User: The target is small ribosomal subunit protein uS15 from Roseiflexus castenholzii: MALEKDEKTAIITDYQIHSSDTGSPQVQVALLTERINGLIEHLKVHPHDHHSRRGLLKLVGRRRRLLAYLASKDKDAYRKLIDSLGLRR

The starting antibody Fv, numbered sequentially along each chain, is: VH: EVQLVQSGAEVKKPGASVKVSCKASGYTSIYQSIHWVRQAPGQGLEWIGYIIPYYGKATYRRKFQGRVTMTADTSTSTVYMELSSLRSEDTAVYYCARSWAGDLGGGFAYWGQGTLVTVSS VL: DVQVTQSPSSLSASVGDRVTITCRSSQSHKNIFGKDTLSWYLHKPGKAPQLLIYEASSRASGVPDRFSGSGSGTDFTLTISSLQPEDFATYYCQQDYGNSYTFGQGTKVEIK

Here is the predicted structure of the unmutated complex.
């Protein structure tokens, strides 16, 4: 599920580490989390949409790899991000 | 930080309706489902249903079908549960709850503080 | 129609005891990663329920390691290896079926 421009801009603003940041792990995880939320809830309504199911698996895997990277690089930043977004450890 | 804050306690007479609010703060997706759960005195937890705010679509446990309505106001990050035709057995603490963001099968990690609804004559 | 049954409905125990609570669901459900979608909660009067275990056996963050979950399919167990004073509470399992959710009836753990 694709994000609307206004949603994407709000997330970038909230999680950027500086004003020009559109690609940091924090921003990417936040954007992926919003897309993942949308796909999870979409699939409750449309359980047989196998294209979206496959997309969900890809996004969850990508977010997990970014979180692992952030955790290995900066544990404090990782903890702040998971608390802010309400993610499981 | 994710928090769920509910409206205050209510006292109602049989036959009336009650509308409980649940306001989310911190990261809150308009796609994130919000669940309602209640506990009557001396009873266990009972799932009522959930709403997906983006779709405005709710799913209710069969027992409550026809008496419960869930709505959402995405501009204020608030969901509502309205229960009509109240009876004394509807006296309970009502909770809103949700899982972790973008999560597949974690339980309800976040809960509101609860709203006591008392139905008495 | 999904039923979730806990056993026992109540028990009395002392600090330090090992406590075992069982949960049986009438249907199995797993997420897309093959994990059972069975959760355990602790609930005390006047407080919101607290998630202890998710995906049958995973502890939520901040939950002490004396709490463990096990089982798969339709049969699940919560174990408290050494009961502490703060553990006297009611415990609930919950089965998630995607668009339907069912709590067990609860198990009250009381001080002996």
């Amino acid at each position: 599920m694709a994000l609307e421009k206004d949603e994407k801009t709000a997330i970038i603003t909230d999680y950027q580490i500086h004003s020009s940041d559109t690609g940091s792990p924090q921003v990417q995880v936040a954007l992926l989390t919003e897309r993942i939320n949308g796909l999870i809830e979409h699939l409750k309504v449309h359980p047989h949409d196998h294209h979206s199911r496959r997309g969900l698996l890809k996004l969850v895997g990508r977010r997990r790899r970014l979180l692992a990277y952030l955790a290995s690089k900066d544990k404090d930043a990782y903890r702040k991000l998971i608390d802010s977004l309400g993610l499981r450890r | 930080e994710v928090q769920l804050v509910q409206s205050g306690a209510e006292v109602k007479k049989p036959g009336a309706s009650v509308k409980v609010s649940c306001k989310a703060s911190g990261y809150t997706s308009i796609y994130q489902s919000i669940h309602w759960v209640r506990q009557a005195p001396g009873q266990g937890l009972e799932w009522i249903g959930y709403i997906i705010p983006y779709y405005g679509k709710a799913t209710y446990r069969r027992k409550f079908q026809g008496r419960v309505t869930m709505t959402a106001d995405t501009s204020t990050s608030t969901v509502y549960m309205e229960l009509s035709s109240l009876r004394s057995e509807d006296t309970a603490v009502y909770y809103c709850a949700r899982s972790w963001a973008g999560d597949l099968g974690g339980g309800f990690a976040y809960w509101g503080q609860g709203t006591l609804v008392t139905v008495s004559s | 129609d999904v039923q979730v049954t806990q056993s026992p409905s109540s028990l009395s125990a002392s600090v330090g005891d090992r406590v075992t609570i069982t949960c049986r669901s009438s249907q199995s459900h797993k997420n897309i990663f093959g994990k059972d979608t069975l959760s355990w909660y602790l609930h005390k009067p006047g407080k919101a329920p607290q998630l202890l275990i998710y995906e049958a056996s995973s502890r939520a963050s901040g939950v002490p390691d004396r709490f463990s979950g096990s089982g798969s399919g339709t049969d699940f167990t919560l174990t408290i290896s050494s009961l502490q004073p703060e553990d006297f509470a009611t415990y609930y399992c919950q089965q998630d079926y995607g668009n339907s959710y069912t709590f067990g009836q609860g198990t009250k753990v009381e001080i002996k």

Expert: All structures and outcomes here are computed predictions, untested by experiment.

User: The first step is heavy A58->T in CDR-H2 with light H29->A in CDR-L1. Neither original residue steadily touches the target. Where does predicted binding stand relative to the start?

Expert: About level, so the start remains the current lead. Neither new residue makes steady contact, which probably explains the indifference.

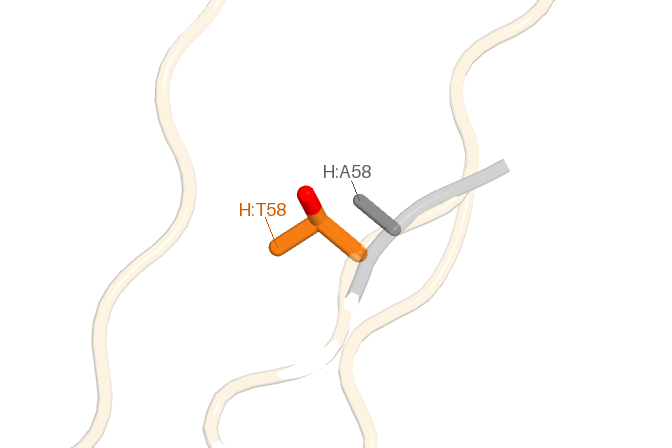
Heavy A58->T is shown with the old side chain gray and the new orange; target residues, otherwise blue, are too distant to appear. The close-ups each come from a single predicted structure, whose polar contacts are dashed; only those that persist from model to model count as bonds in the text.

User: Heavy S33 in CDR-H1 hydrogen-bonds to target E41, and heavy D103 in CDR-H3 salt-bridges target R88. What's the verdict on heavy S33->E with D103->S?

Expert: Unfavourable, with far weaker predicted binding. The glutamate pairs with target K44 but sits against the like-charged E41, while the serine loses the bridge. Either change, or their combination, could be responsible.

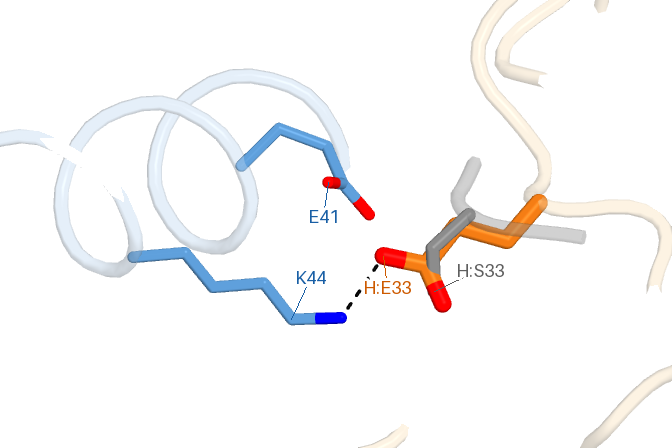
Heavy S33->E is shown with target E41 and K44.

User: Does heavy S33->N with light E55->Q improve binding? The serine bonds to target E41, and the CDR-L2 glutamate salt-bridges target R88.

Expert: No, predicted binding is far worse. Both amides only graze those partners and the antibody shifts, plausibly because two polar anchors go at once.

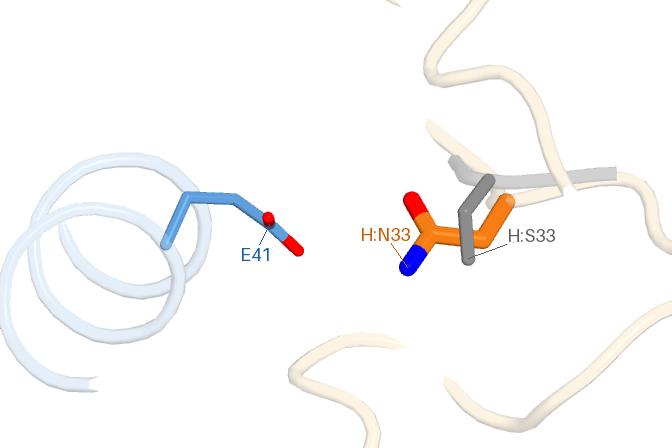
Heavy S33->N is shown near target E41, with the old binder overlaid on the new pose.

User: Heavy D103 pairs with target R88, while light Y101 in CDR-L3 brushes target K44. Could heavy D103->S with light Y101->W tighten the hold?

Expert: No, the predicted hold is far looser. No reliable arrangement of the complex emerges, so contacts cannot explain why.

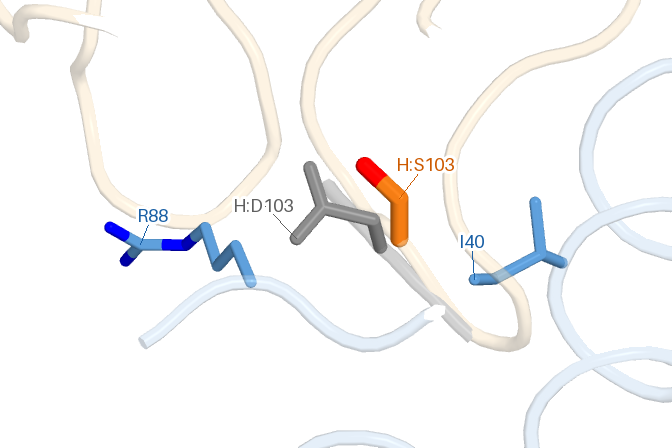
Heavy D103->S is shown with target I40 and R88.

User: Heavy S33 bonds to target E41, and the backbone of heavy A101 in CDR-H3 to target R63 and G86. Does heavy S33->E with A101->G reduce binding?

Expert: No, predicted binding holds, and the current lead stays. Glycine keeps both backbone bonds, suggesting the methyl group is dispensable. The glutamate again meets both attraction from target K44 and repulsion from E41.

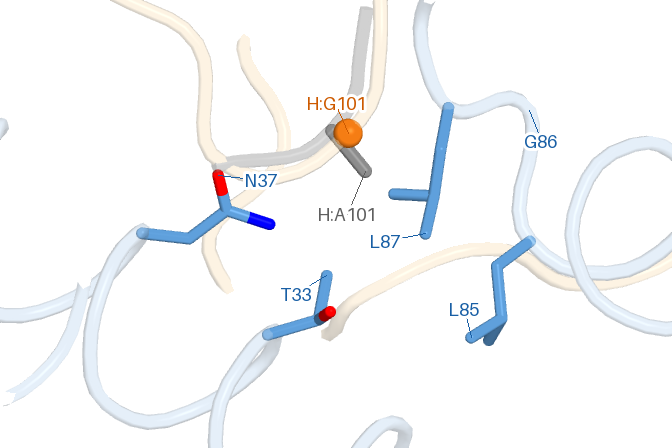
Heavy A101->G is shown with target T33, N37 and G86.

User: Heavy Y27 in CDR-H1 rests on target T33 and L85 and hydrogen-bonds to E34 and N37. Heavy Y110 in CDR-H3 covers target G86. Where does heavy Y27->L with Y110->Q stand?

Expert: Behind the current lead in predicted binding. Leucine touches target Y15 instead, and glutamine scarcely reaches G86. The tyrosines probably supply broad packing, plus hydrogen bonding that a leucine side chain cannot offer.

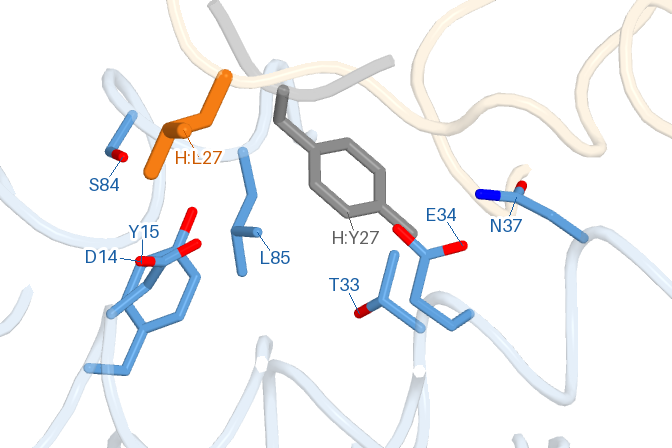
Heavy Y27->L is shown with target Y15, T33, E34, N37 and L85.

User: In CDR-H3, the heavy G102 backbone bonds to target N37 and R63, and heavy G105 grazes target R88. What's the verdict on heavy G102->D with G105->E?

Expert: Unfavourable, with weaker computed binding. The acids salt-bridge target R63 and R88 respectively, but heavy position 102 loses its backbone bonds. Glycine's flexibility may matter more than added charge pairs.

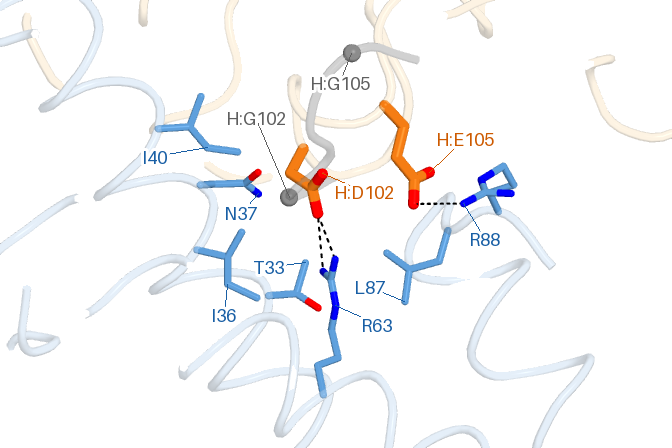
Heavy G102->D and G105->E are shown with target I36, N37, I40, R63 and R88.

User: Heavy S29 in CDR-H1 bonds to target E34 and touches N37, while heavy G102 bonds to target N37 and R63. Does heavy S29->R with G102->Y improve binding?

Expert: No, it is predicted to bind far worse. The placement is too uncertain to read contacts from, though bulky residues may crowd these small sites.

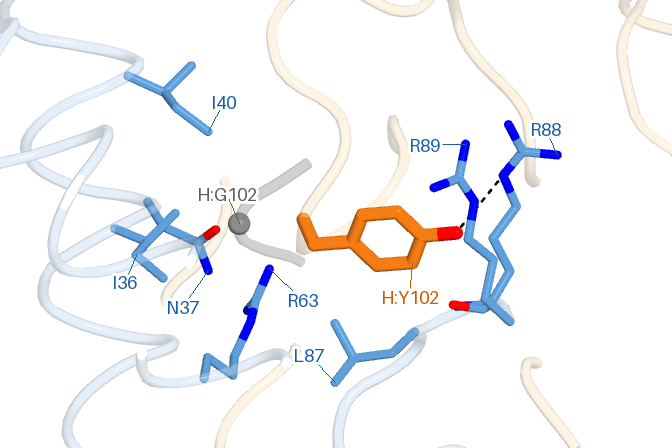
Heavy G102->Y is shown with target N37, I40 and R63.

User: Heavy Y31 in CDR-H1 lies against target M1, E34, N37, G38 and E41, and heavy L104 in CDR-H3 against target I40. Could heavy Y31->R with L104->I tighten the hold?

Expert: Yes, the predicted hold is slightly tighter, and this becomes the current lead. Arginine salt-bridges target E7 and E34. Isoleucine keeps target I40, adds L56 and bonds to R88 through its backbone. Charge matching and wider hydrophobic contact may both help.

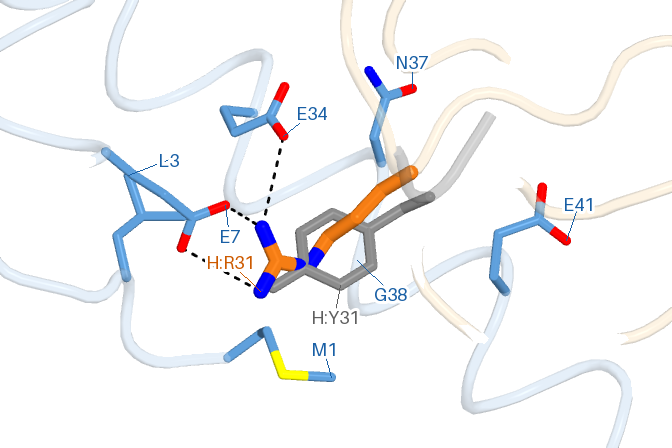
Heavy Y31->R is shown with target E7, E34, N37 and G38.

User: Heavy R31 now pairs with target E7 and E34, and light F33 in CDR-L1 rests on target L57 and V60. Does heavy R31->Y with light F33->L reduce binding?

Expert: No, modelled binding holds, though neither substitution is kept. Tyrosine trades the salt bridges for packing on target M1 and E34, and leucine hardly reaches L57. This suggests any advantage of arginine is modest.

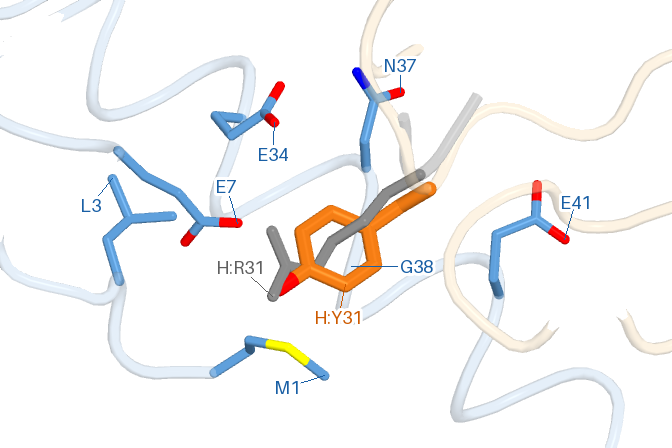
Heavy R31->Y is shown with target M1, E7 and E34.

User: Heavy S29 bonds to target E34 and N37, and light S61 in CDR-L2 touches target R89. Where does heavy S29->N with light S61->W stand?

Expert: Level in predicted binding, so the current lead stays. Asparagine keeps the bond to target N37 and tryptophan still touches R89, which may preserve enough despite the lost E34 bond.

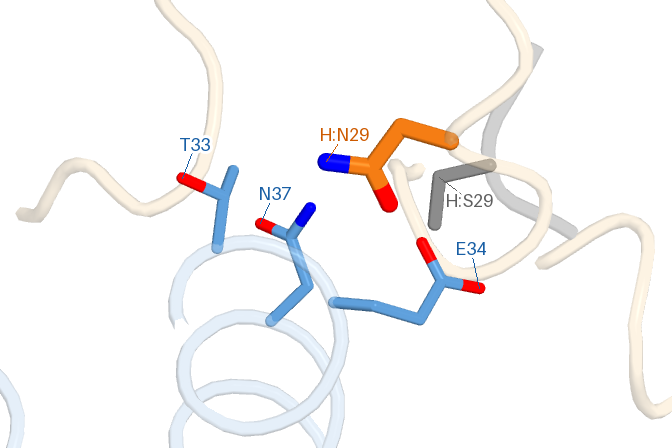
Heavy S29->N is shown with target T33, E34 and N37.

User: Heavy Q32 in CDR-H1 grazes target N37, and heavy Y50 in CDR-H2 leans on target K44. What's the verdict on heavy Q32->H with Y50->H?

Expert: Unfavourable: predicted binding weakens. Heavy H32 settles against target N37, but heavy H50 only skims target E41 and K44. Lost packing there, and between CDR-L1 and target R53 and L57, may outweigh the gain.

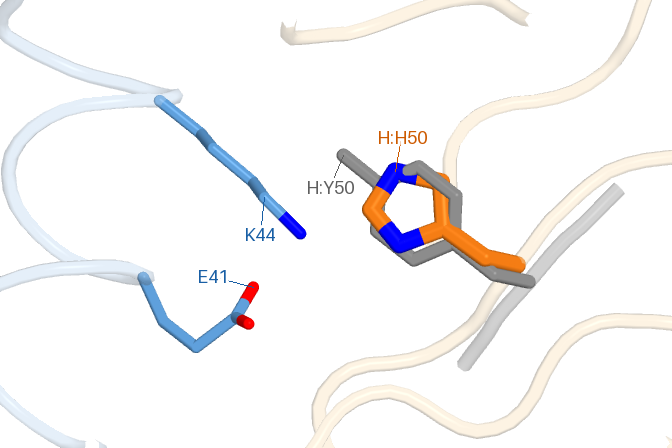
Heavy Y50->H is shown with target E41 and K44.

User: In the current lead, heavy S33 lightly touches target E41 and K44, and heavy G102 bonds to target N37 and R63. Does heavy S33->I with G102->L improve binding?

Expert: No, predicted binding falls sharply. Isoleucine presses on target E41 and K44, and leucine on N37 and I40, without glycine's backbone bonds. Greasy bulk seems a poor substitute for polar contacts here.

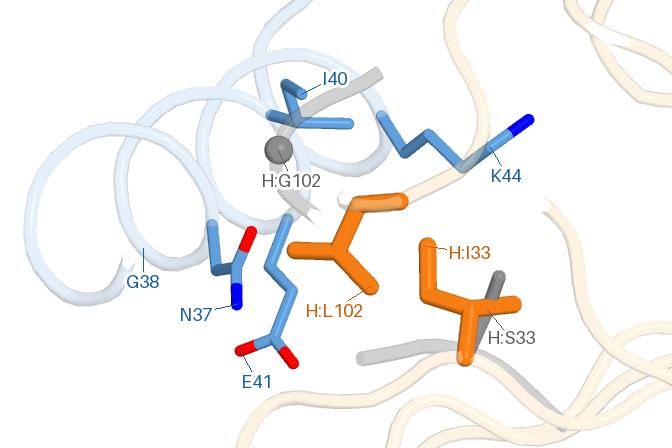
Heavy G102->L and S33->I are shown with target N37, I40, E41 and K44, with the old binder overlaid on the new pose.

User: Heavy D103 salt-bridges target R88, and light F33 contacts target L57 and V60. Could heavy D103->S with light F33->L tighten the hold?

Expert: Yes, a tighter hold is predicted, and both enter the current lead. Serine hydrogen-bonds to target R88, while leucine just brushes L57. Elsewhere, heavy I30 gains contacts with target E7 and E34, which may contribute. Both substitutions appeared earlier without a gain, so their effect seems to depend on context.

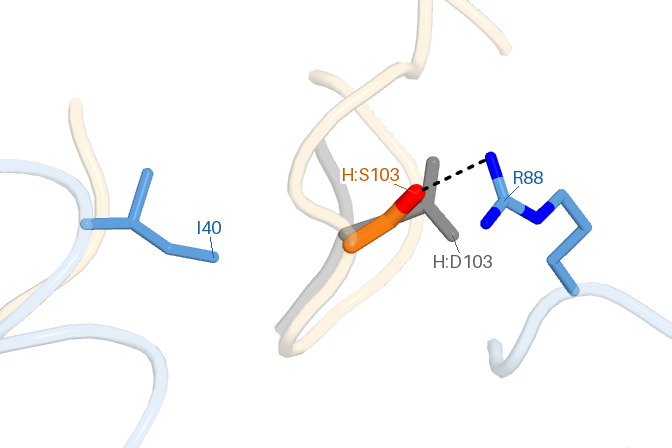
Heavy D103->S is shown beside target I40 and R88.

User: Heavy S29 bonds to target E34 and N37, and heavy S33 now to target E41 and K44. Does heavy S29->Y with S33->M reduce binding?

Expert: Yes, predicted binding drops greatly. Tyrosine lies on target A10, I11 and D14 instead, and methionine touches E41 and K44 without hydrogen bonds. Losing the serines' polar network is the likely cost.

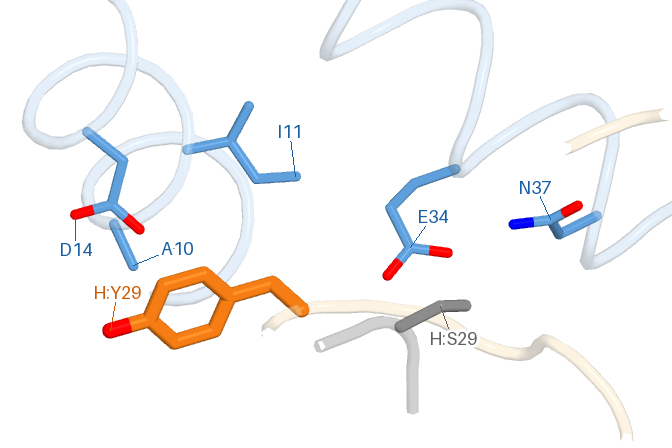
Heavy S29->Y is shown with target A10, I11, D14, E34 and N37.

User: Heavy S33 has those same bonds, and heavy I104 sits against target I40 and L56. Where does heavy S33->E with I104->V stand?

Expert: Behind the current lead, by prediction. Glutamate bridges to target K44 but crowds the like-charged E41, and the shorter valine loses L56. Since this glutamate was tolerated once, lost packing may share the blame.

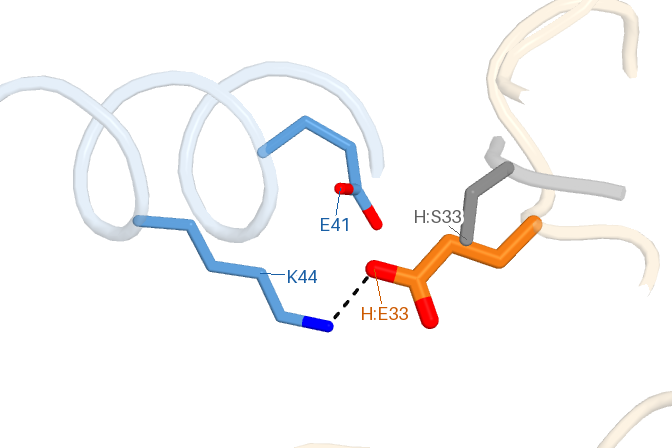
Heavy S33->E is shown beside target E41 and K44.

User: Heavy I34 in CDR-H1 has no lasting target contact, and light L33 grazes target L57. What's the verdict on heavy I34->M with light L33->F?

Expert: Favourable: predicted binding improves, and both join the current lead. The restored phenylalanine rests against target L57, while methionine makes no steady contact. The ring may cover that hydrophobic spot better, but methionine could also help indirectly.

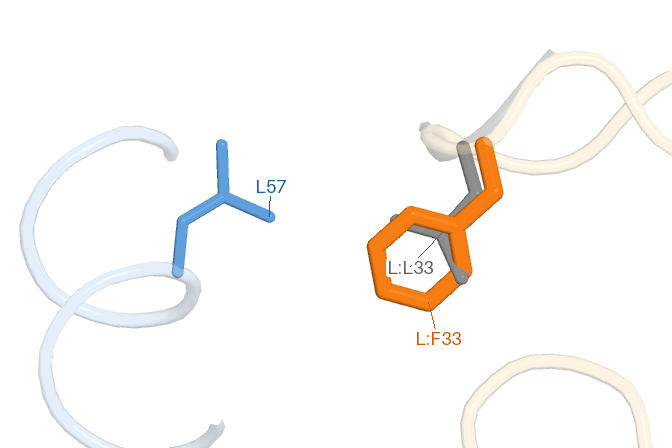
Light L33->F is shown with target L57.

User: Heavy H35 in CDR-H1 skims target K44, and heavy W100 in CDR-H3 lies on target L87 and R88. Does heavy H35->E with W100->I improve binding?

Expert: No, it is predicted to bind worse. Glutamate forms no bridge to target K44, and isoleucine touches L87 and R89 but leaves R88. Heavy A101 also loses its bond to target G86, so the large ring may help seat the loop.

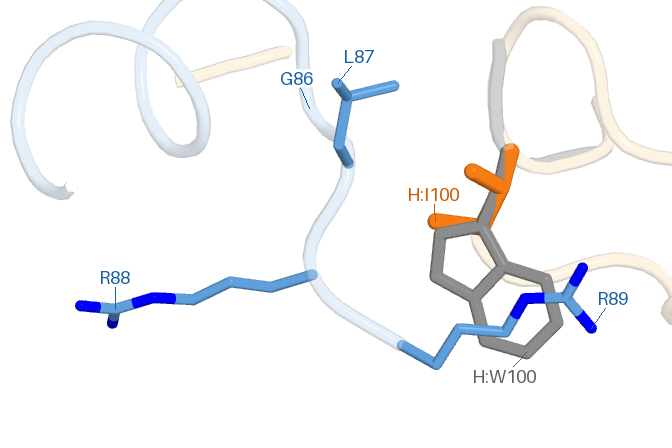
Heavy W100->I is shown with target G86, L87, R88 and R89.

User: Which design is best overall?

Expert: The one carrying heavy Y31->R, I34->M, D103->S and L104->I, with the light chain back at its starting sequence. It is predicted to bind far better than the start, with a confidently modelled interface: VH: EVQLVQSGAEVKKPGASVKVSCKASGYTSIRQSMHWVRQAPGQGLEWIGYIIPYYGKATYRRKFQGRVTMTADTSTSTVYMELSSLRSEDTAVYYCARSWAGSIGGGFAYWGQGTLVTVSS VL: DVQVTQSPSSLSASVGDRVTITCRSSQSHKNIFGKDTLSWYLHKPGKAPQLLIYEASSRASGVPDRFSGSGSGTDFTLTISSLQPEDFATYYCQQDYGNSYTFGQGTKVEIK

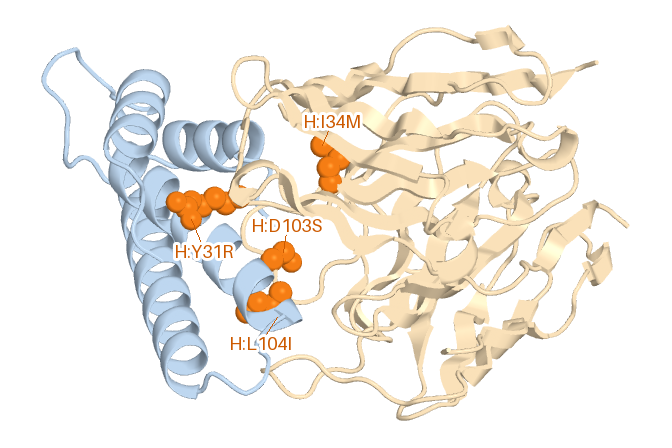
The final complex is shown with the target pale blue, the binder pale orange and side chains differing from the start as orange spheres.

User: What does this target want from a binder?

Expert: The substitutions came in pairs, so individual preferences are inferences. Along target E34, N37, E41 and K44, the predictions favour hydrogen bonding from tyrosine at heavy 27 and small polar residues at heavy 29 and 33. Arginine at heavy 31 suits the acidic target E7, though tyrosine is tolerated.

Around target R63 and G86 to R88, they favour tryptophan at heavy 100 and backbone bonds from heavy A101 and G102, while a neutral serine can serve at heavy 103. Target I40, L56 and L57 suit hydrophobic partners such as heavy I104 and light I32 and F33.

They disfavour replacing heavy G102, putting hydrophobic bulk at heavy 33, and shrinking the aromatics at heavy 27, 50 and 100. They also discourage adding salt bridges at the expense of backbone hydrogen bonds.